The target is thioredoxin from Actinomycetes.

Target sequence: MTTSDIVTCPDCGQKNRVPADASGTPRCGKCQTDLPWITTATDDDFDAIATHASLPVLVDLWAPWCGPCRVVEPGVARAAQERAGKLKVVKVNVDEAPQISQRFQARSIPMLVMLRNGNMVSQQVGATPPDQLMAFVDKAL

Starting binder sequence: GDYDYAQAAYQYAFNEGASERELARAARLWRRYLRENGEEEYFRAHYRYTKRNFPDSPQVRILERVLREA

In silico complex, binder last:
């Protein structure tokens, strides 16, 4: 069973429910603009949410104990906003996701991964400022 | 804060293949700053994550050594 996220449309303010494993690209039900898409996954639903996603996926591997992970958050939010309709962001708390952590060999956190059609096409380890994160994402879109 | 830099320095040293002595020094500094900020449990959480997911990592024995110290 997957969850849904509530996404407020940046253009009109309408609140939209977006299932975490929705197909296609989420659009505002009122004004049809593409919605920023950030969701979460654990070991149980990562395939449905990230591996089988039709959009390129930015995976953000983080943990509560990871101070440098906070540097990554603004860039992740910016990527979801500015690449709405073209990118799905999936945040993974590694404490809840040993299989995902091992799959990507996340020996150092934060770690960013770009997936296309379920395959890792690039990765970046370490605190990544927003401009560098946008460049990382854009190379894989 | 300063402990955020200490964690990043430890992780950078690990990623660059630093010696076990250098990693232990960085880990001790990181643990100390976490303790001074009332967040030493984050050091233990990092150890548990590493041990569970990467038991053969050289980090495991280094973090265990640091945790055995007072």
């Amino acid at each position: 069973m997957t969850t849904s996220d509530i996404v407020t449309c940046p253009d009109c303010g309408q609140k939209n429910r977006v299932p975490a494993d929705a197909s296609g690209t989420p659009r505002c039900g009122k004004c049809q603009t593409d919605l920023p898409w950030i969701t979460t996954a654990t070991d149980d639903d990562f395939d449905a949410i990230a591996t089988h996603a039709s959009l390129p996926v930015l995976v953000d591997l983080w943990a509560p104990w990871c101070g440098p992970c906070r540097v990554v958050e603004p860039g992740v939010a910016r990527a979801a906003q500015e690449r709405a309709g073209k990118l799905k962001v999936v945040k993974v708390n590694v404490d809840e996701a040993p299989q995902i952590s091992q799959r990507f060999q996340a020996r150092s956190i934060p770690m960013l991964v770009m997936l296309r059609n379920g395959n890792m096409v690039s990765q970046q380890v370490g605190a990544t400022p927003p401009d560098q994160l946008m460049a990382f994402v854009d190379k894989a879109l | 804060g300063d402990y955020d830099y200490a964690q990043a320095a430890y992780q950078y040293a690990f990623n660059e293949g630093a010696s076990e002595r250098e990693l232990a020094r960085a880990a001790r500094l990181w643990r100390r700053y976490l303790r001074e900020n009332g967040e030493e449990e984050y050091f233990r959480a990092h150890y548990r994550y590493t041990k569970r997911n990467f038991p053969d990592s050289p980090q495991v024995r280094i973090l265990e050594r640091v945790l055995r110290e007072a």

All structures and binding outcomes here are computed predictions, and none has been measured.

Could Q7V cost the binder some of its predicted grip? In helix 1, Gln7 hydrogen-bonds to the backbone of target Gly67 and rests against Pro68.

Result: Yes, the predicted grip loosens greatly, and no reliable binding arrangement emerges. Valine is probably too short, and its side chain cannot form that hydrogen bond.

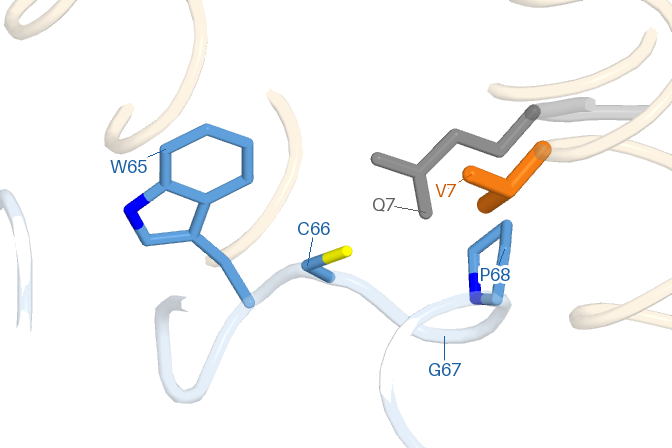
Q7V beside target Trp65, Cys66, Gly67 and Pro68, with the old side chain gray, the new one orange and target residues blue. The close-ups each come from a single predicted structure, whose polar contacts are dashed; the description keeps to bonds found in a majority of the models.

Judge the D4Y+Q59W variant: does computed binding drop? Asp4, in helix 1, touches target Gly67 and forms a salt bridge with Arg70. Gln59, in helix 4, hydrogen-bonds to the backbone of target Arg107.

Result: Yes, predicted binding drops sharply. Tyr4 lies against target Pro68 and Val71, while Trp59 finds no lasting contact. Both original polar links disappear, and either loss could matter.

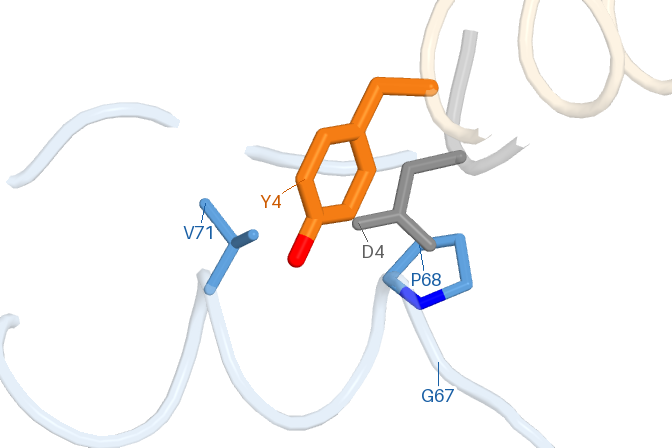
D4Y near target Gly67, Pro68 and Val71, with the old binder overlaid on the new pose.

How does Y49F+F54L look for binding? Tyr49, in helix 3, touches target Trp65, Val94 and Ser101, hydrogen-bonding to Ser101 and the Ala106 backbone. The binder's loop residue Phe54 lies against target Gln102, Gln105, Ala106 and Arg107.

Result: Unremarkable, with predicted binding about the same. Phe49 keeps target Trp65 and Val94 and packs along Ala106 to Ser108, while Leu54 touches only Arg107. Hydrophobic packing may offset the lost hydrogen bonds. The starting binder remains the working design.

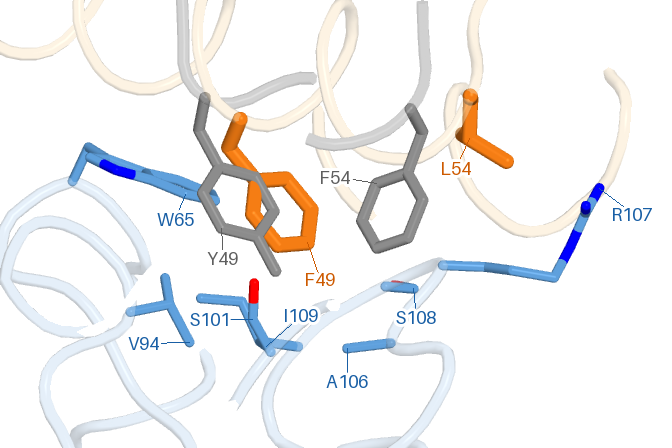
Y49F+F54L among target Trp65, Val94, Ser101 and Ala106 to Ile109.

Is the variant with Q59W alone predicted to bind more tightly than the working design? It removes the glutamine that bonds to the backbone of target Arg107.

Result: No, predicted binding is far weaker, with no dependable docking position. A bulky ring seems a poor substitute for the slender amide. This replacement could explain the D4Y+Q59W outcome, leaving the effect of D4Y unknown.

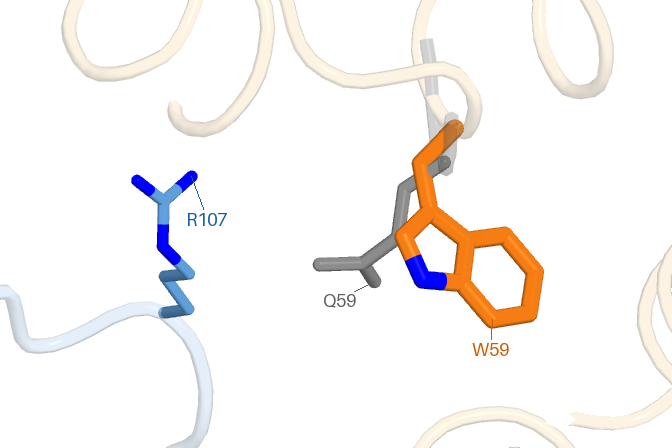
Q59W beside target Arg107.

Is F54Y a replacement I'd regret ordering? It adds a hydroxyl to the ring that sits against target Gln102 and Gln105 to Arg107.

Result: Probably, as predicted binding gets worse. Tyr54 hydrogen-bonds to target Ser101 and the Ala106 backbone, but binder Asn53 loses contact with target Pro98. The new bonds may not repay the cost of burying a hydroxyl and disturbing nearby packing.

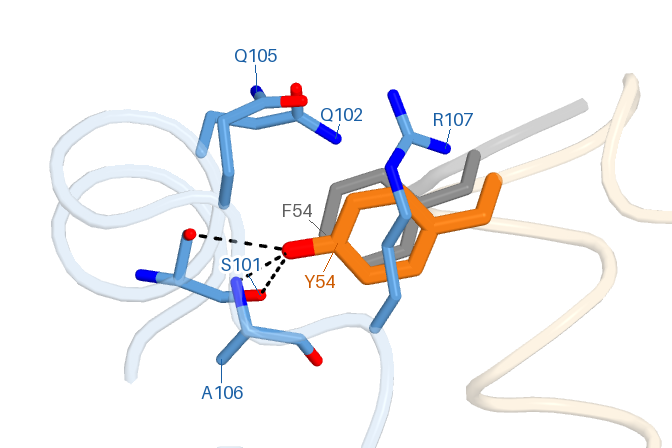
F54Y with target Ser101, Gln102 and Gln105 to Arg107.

Does A8R+N15L compromise recognition of the target? In helix 1, Ala8 grazes target Pro68 and Asn15 hydrogen-bonds to Ser108.

Result: Yes, modelled recognition suffers. Neither new side chain holds a contact, and the binder shifts, losing the bonds from its Gln11 and Gln59 to the target backbone. That shift may explain the decline, but it cannot be assigned to either replacement.

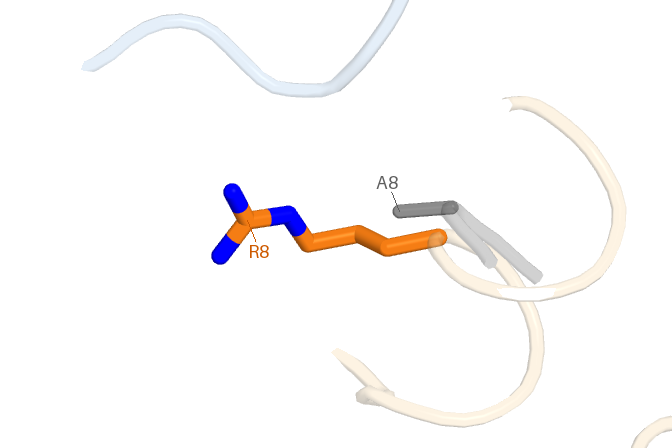
A8R, with the old binder overlaid on the new pose and no target residue near enough to draw.

Could Y42G+Y49M loosen the binder's modelled hold? Both helix 3 tyrosines lean on target Trp65, and Tyr49 also reaches Val94, Ser101 and Ala106.

Result: Yes, the computed hold is much looser, and no convincing complex forms. Removing both rings probably strips packing from the tryptophan, and glycine may also destabilize the helix.

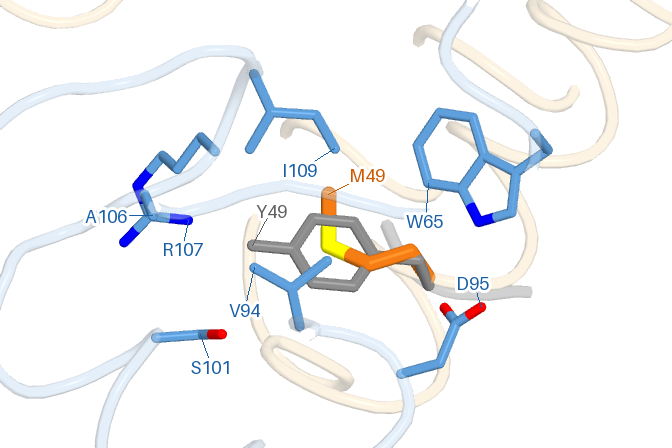
Y49M amid target Trp65, Val94, Asp95, Ser101, Ala106, Arg107 and Ile109.

Judge A45E+S57F: does expected binding fall? Ala45, in helix 3, sits against target Trp65, and the binder's loop residue Ser57 just brushes target Arg107.

Result: Yes, it is predicted to fall steeply. Glu45 and Phe57 contact those same partners, but the binder moves, and its Gln11 and Asn15 lose their bonds to target Ile109 and Ser108. Extra bulk at either site, or charge beside the tryptophan, could be responsible.

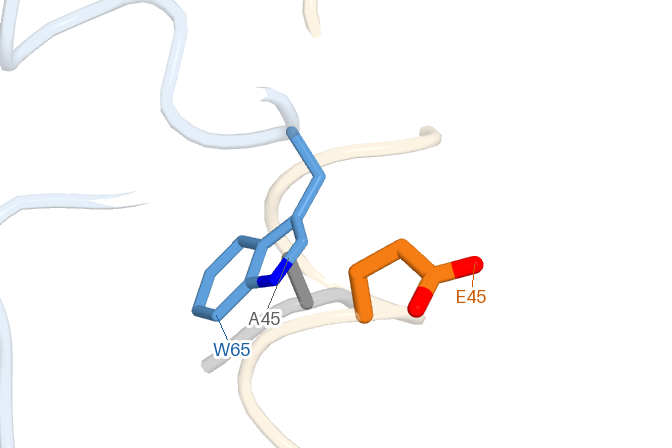
A45E beside target Trp65, with the old binder overlaid on the new pose.

How does D4N look? It neutralizes the aspartate that touches target Gly67 and pairs with Arg70.

Result: Expected binding is essentially unchanged, so the working design keeps Asp4. Asn4 lacks the salt bridge but touches target Gly67 and Pro68, suggesting that the charge is dispensable.

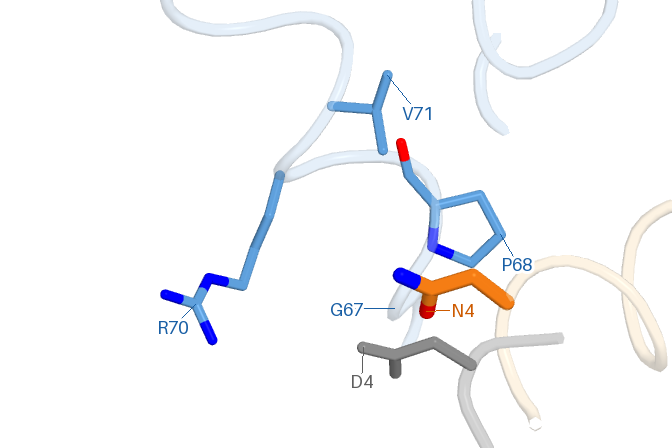
D4N near target Gly67, Pro68, Arg70 and Val71.

Is the Q7W+H46I variant expected to bind the target more tightly? Gln7 contacts target Gly67 and Pro68, while His46, in helix 3, rests on target Trp65.

Result: No, modelled binding is much weaker. Ile46 still meets Trp65, but Trp7 bonds to target Ser108 in a displaced complex, and the binder's Gln11, Asn15 and Gln59 lose their hydrogen bonds. Losing Gln7 is a plausible cause given Q7V, though H46I may contribute.

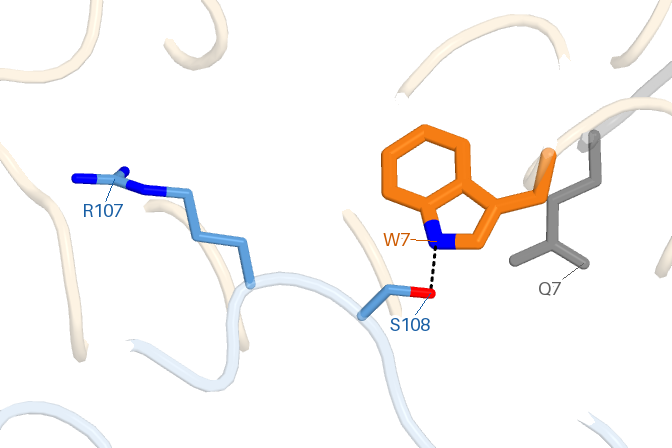
Q7W near target Arg107 and Ser108, with the old binder overlaid on the new pose.

Would I regret ordering N15M? It replaces the helix 1 asparagine that hydrogen-bonds to target Ser108.

Result: Not really, since predicted binding stays about level. Met15 reaches Val125 on a target strand, apparently trading a polar contact for a comparable nonpolar one. Asn15 stays in the working design.

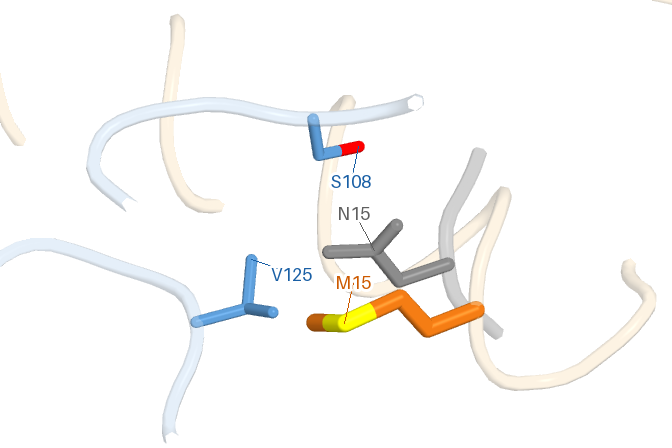
N15M with target Ser108 and Val125.

Does F54E compromise recognition? It puts a carboxylate where the phenyl ring meets target Gln102 and Gln105 to Arg107.

Result: Yes, predicted recognition is badly compromised, with no trustworthy placement of the binder. Despite the nearby arginine, this site seems to prefer nonpolar groups: tyrosine also fares worse, whereas leucine is tolerated alongside Y49F.

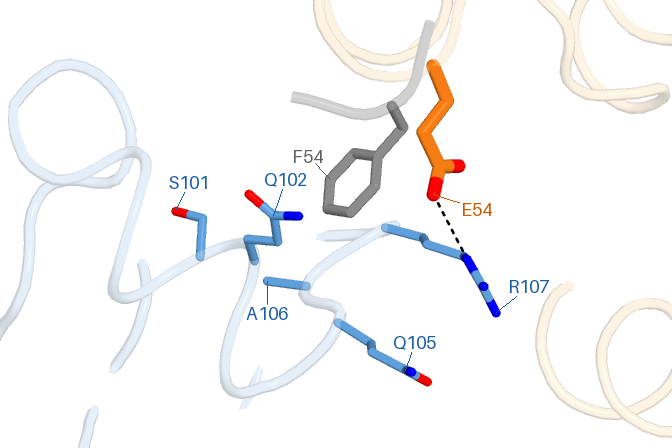
F54E with target Ser101, Gln102 and Gln105 to Arg107.

Could N53V cost the binder some of its computed grip? Asn53, in helix 3, touches target Pro98 and hydrogen-bonds to Gln102.

Result: No, the predicted grip tightens, and N53V enters the working design. Val53 packs against both residues. Its compact nonpolar side chain probably suits this target helix well enough to outweigh lost hydrogen bonds, including those from binder Tyr49 to target Ser101 and from binder Arg52 to target Asp95.

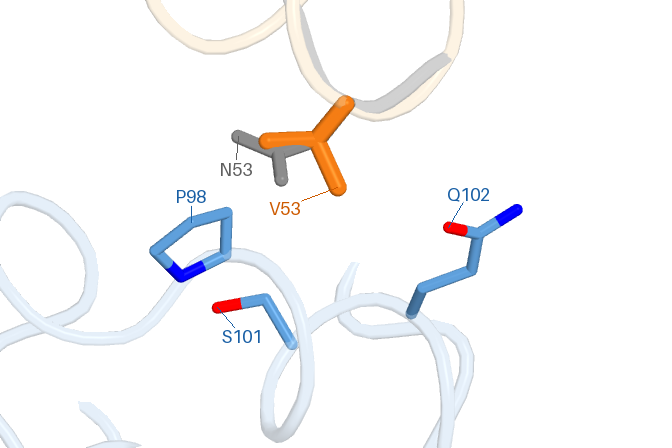
N53V against target Pro98, Ser101 and Gln102.

Judge T50L, added to N53V: does predicted binding drop? Thr50, in helix 3, has no persistent contact with the target.

Result: Yes, computed binding drops heavily. Leu50 only skims target Arg107, which binder Phe14 now touches, and binder Arg52 regains its bond to target Asp95. These contacts do not explain the decline.

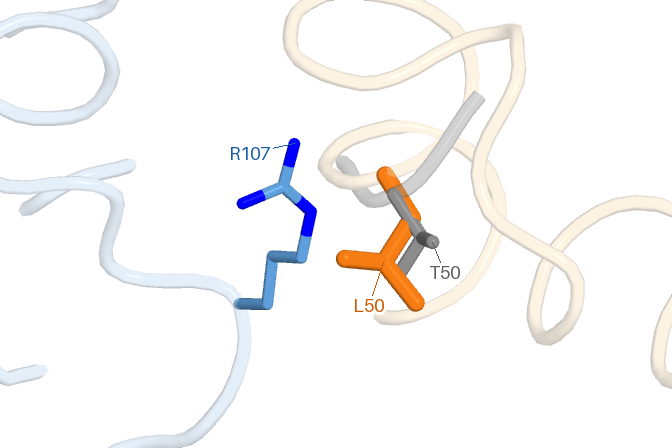
T50L near target Arg107.

How does Q11F+N15R look? In helix 1, Gln11 hydrogen-bonds to the backbone of target Ile109, and Asn15 is the starting design's partner for target Ser108.

Result: Poor, as predicted binding deteriorates greatly. Phe11 spreads over target Arg107, Ser108, Gln123 and Val125, while Arg15 hardly reaches Gln123. The binder shifts, pulling its Gln7 off target Gly67 and its Val53 off target Pro98. The new packing apparently cannot make up for this, though the two replacements' effects are inseparable.

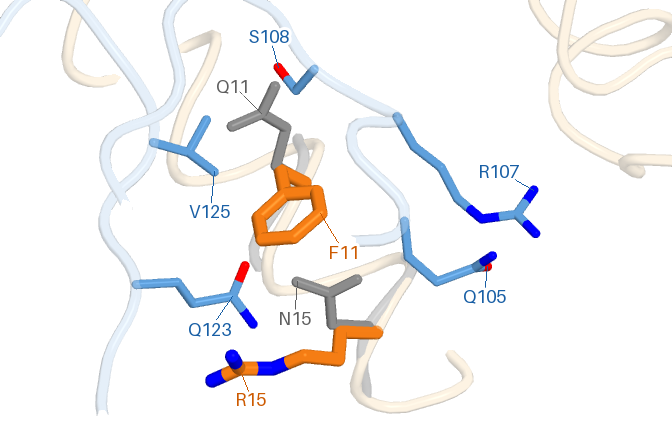
Q11F+N15R near target Gln105, Arg107, Ser108, Gln123 and Val125, with the old binder overlaid on the new pose.

Is the E39R+Y42L variant predicted to bind more tightly than the working design? Both sites lie in helix 3, where Glu39 makes no regular target contact and Tyr42 leans on target Trp65.

Result: Yes, it is predicted to bind more tightly, and both replacements are kept. Leu42 maintains the Trp65 contact, while Arg39 stays clear of the target. Binder Asp4, Phe14 and Arg52 pick up contacts with target Arg70, Arg107 and Pro98, respectively. The binder may seat better overall, but neither replacement can take the credit alone.

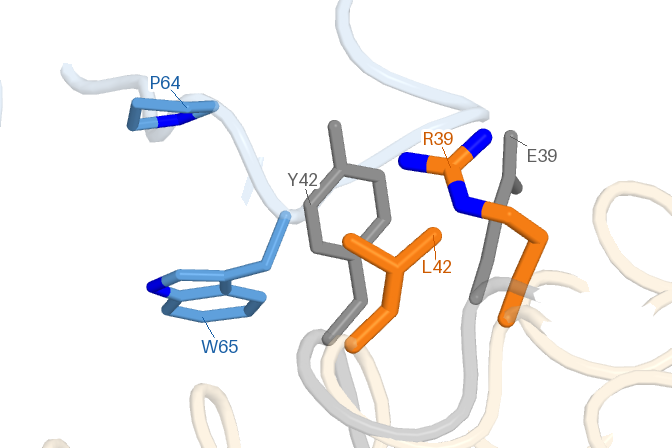
E39R+Y42L with target Pro64 and Trp65.

The best design is E39R+Y42L+N53V, with a confidently modelled interface and predicted binding far better than at the start.

Final binder sequence: GDYDYAQAAYQYAFNEGASERELARAARLWRRYLRENGREELFRAHYRYTKRVFPDSPQVRILERVLREA

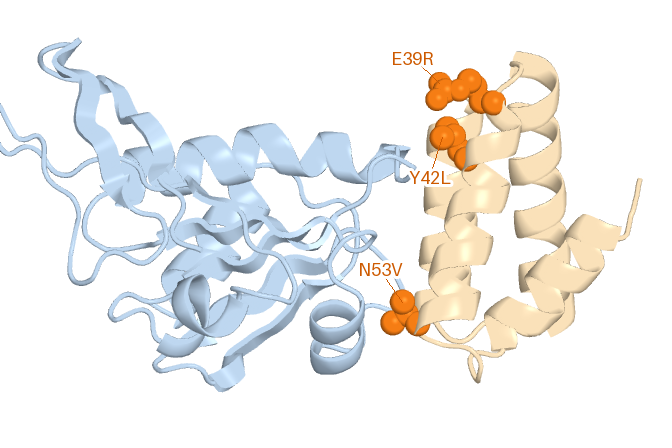
The whole final complex, with the target pale blue, the binder pale orange and the side chains that differ from the start as orange spheres.

The predictions favor nonpolar packing around target Trp65, supplied by binder Leu42, a small Ala45, His46 and an aromatic ring at 49. They also favor a compact hydrophobic residue at binder position 53, against target Pro98, Ser101 and Gln102, and a nonpolar one at 54, against target Gln105 to Arg107.

Exposed target backbone appears to want slender polar partners: binder Gln7 for Gly67, Gln59 for Arg107 and, less certainly, Gln11 for Ile109. Binder positions 4 and 15 are more forgiving, accepting asparagine and methionine, respectively.

The predictions argue against replacing those glutamines with hydrophobic residues, putting a hydroxyl or negative charge at 54, placing leucine at 50, or combining glycine at 42 with methionine at 49. They also discourage bulky replacements that displace the binder, even when the new side chains find contacts of their own.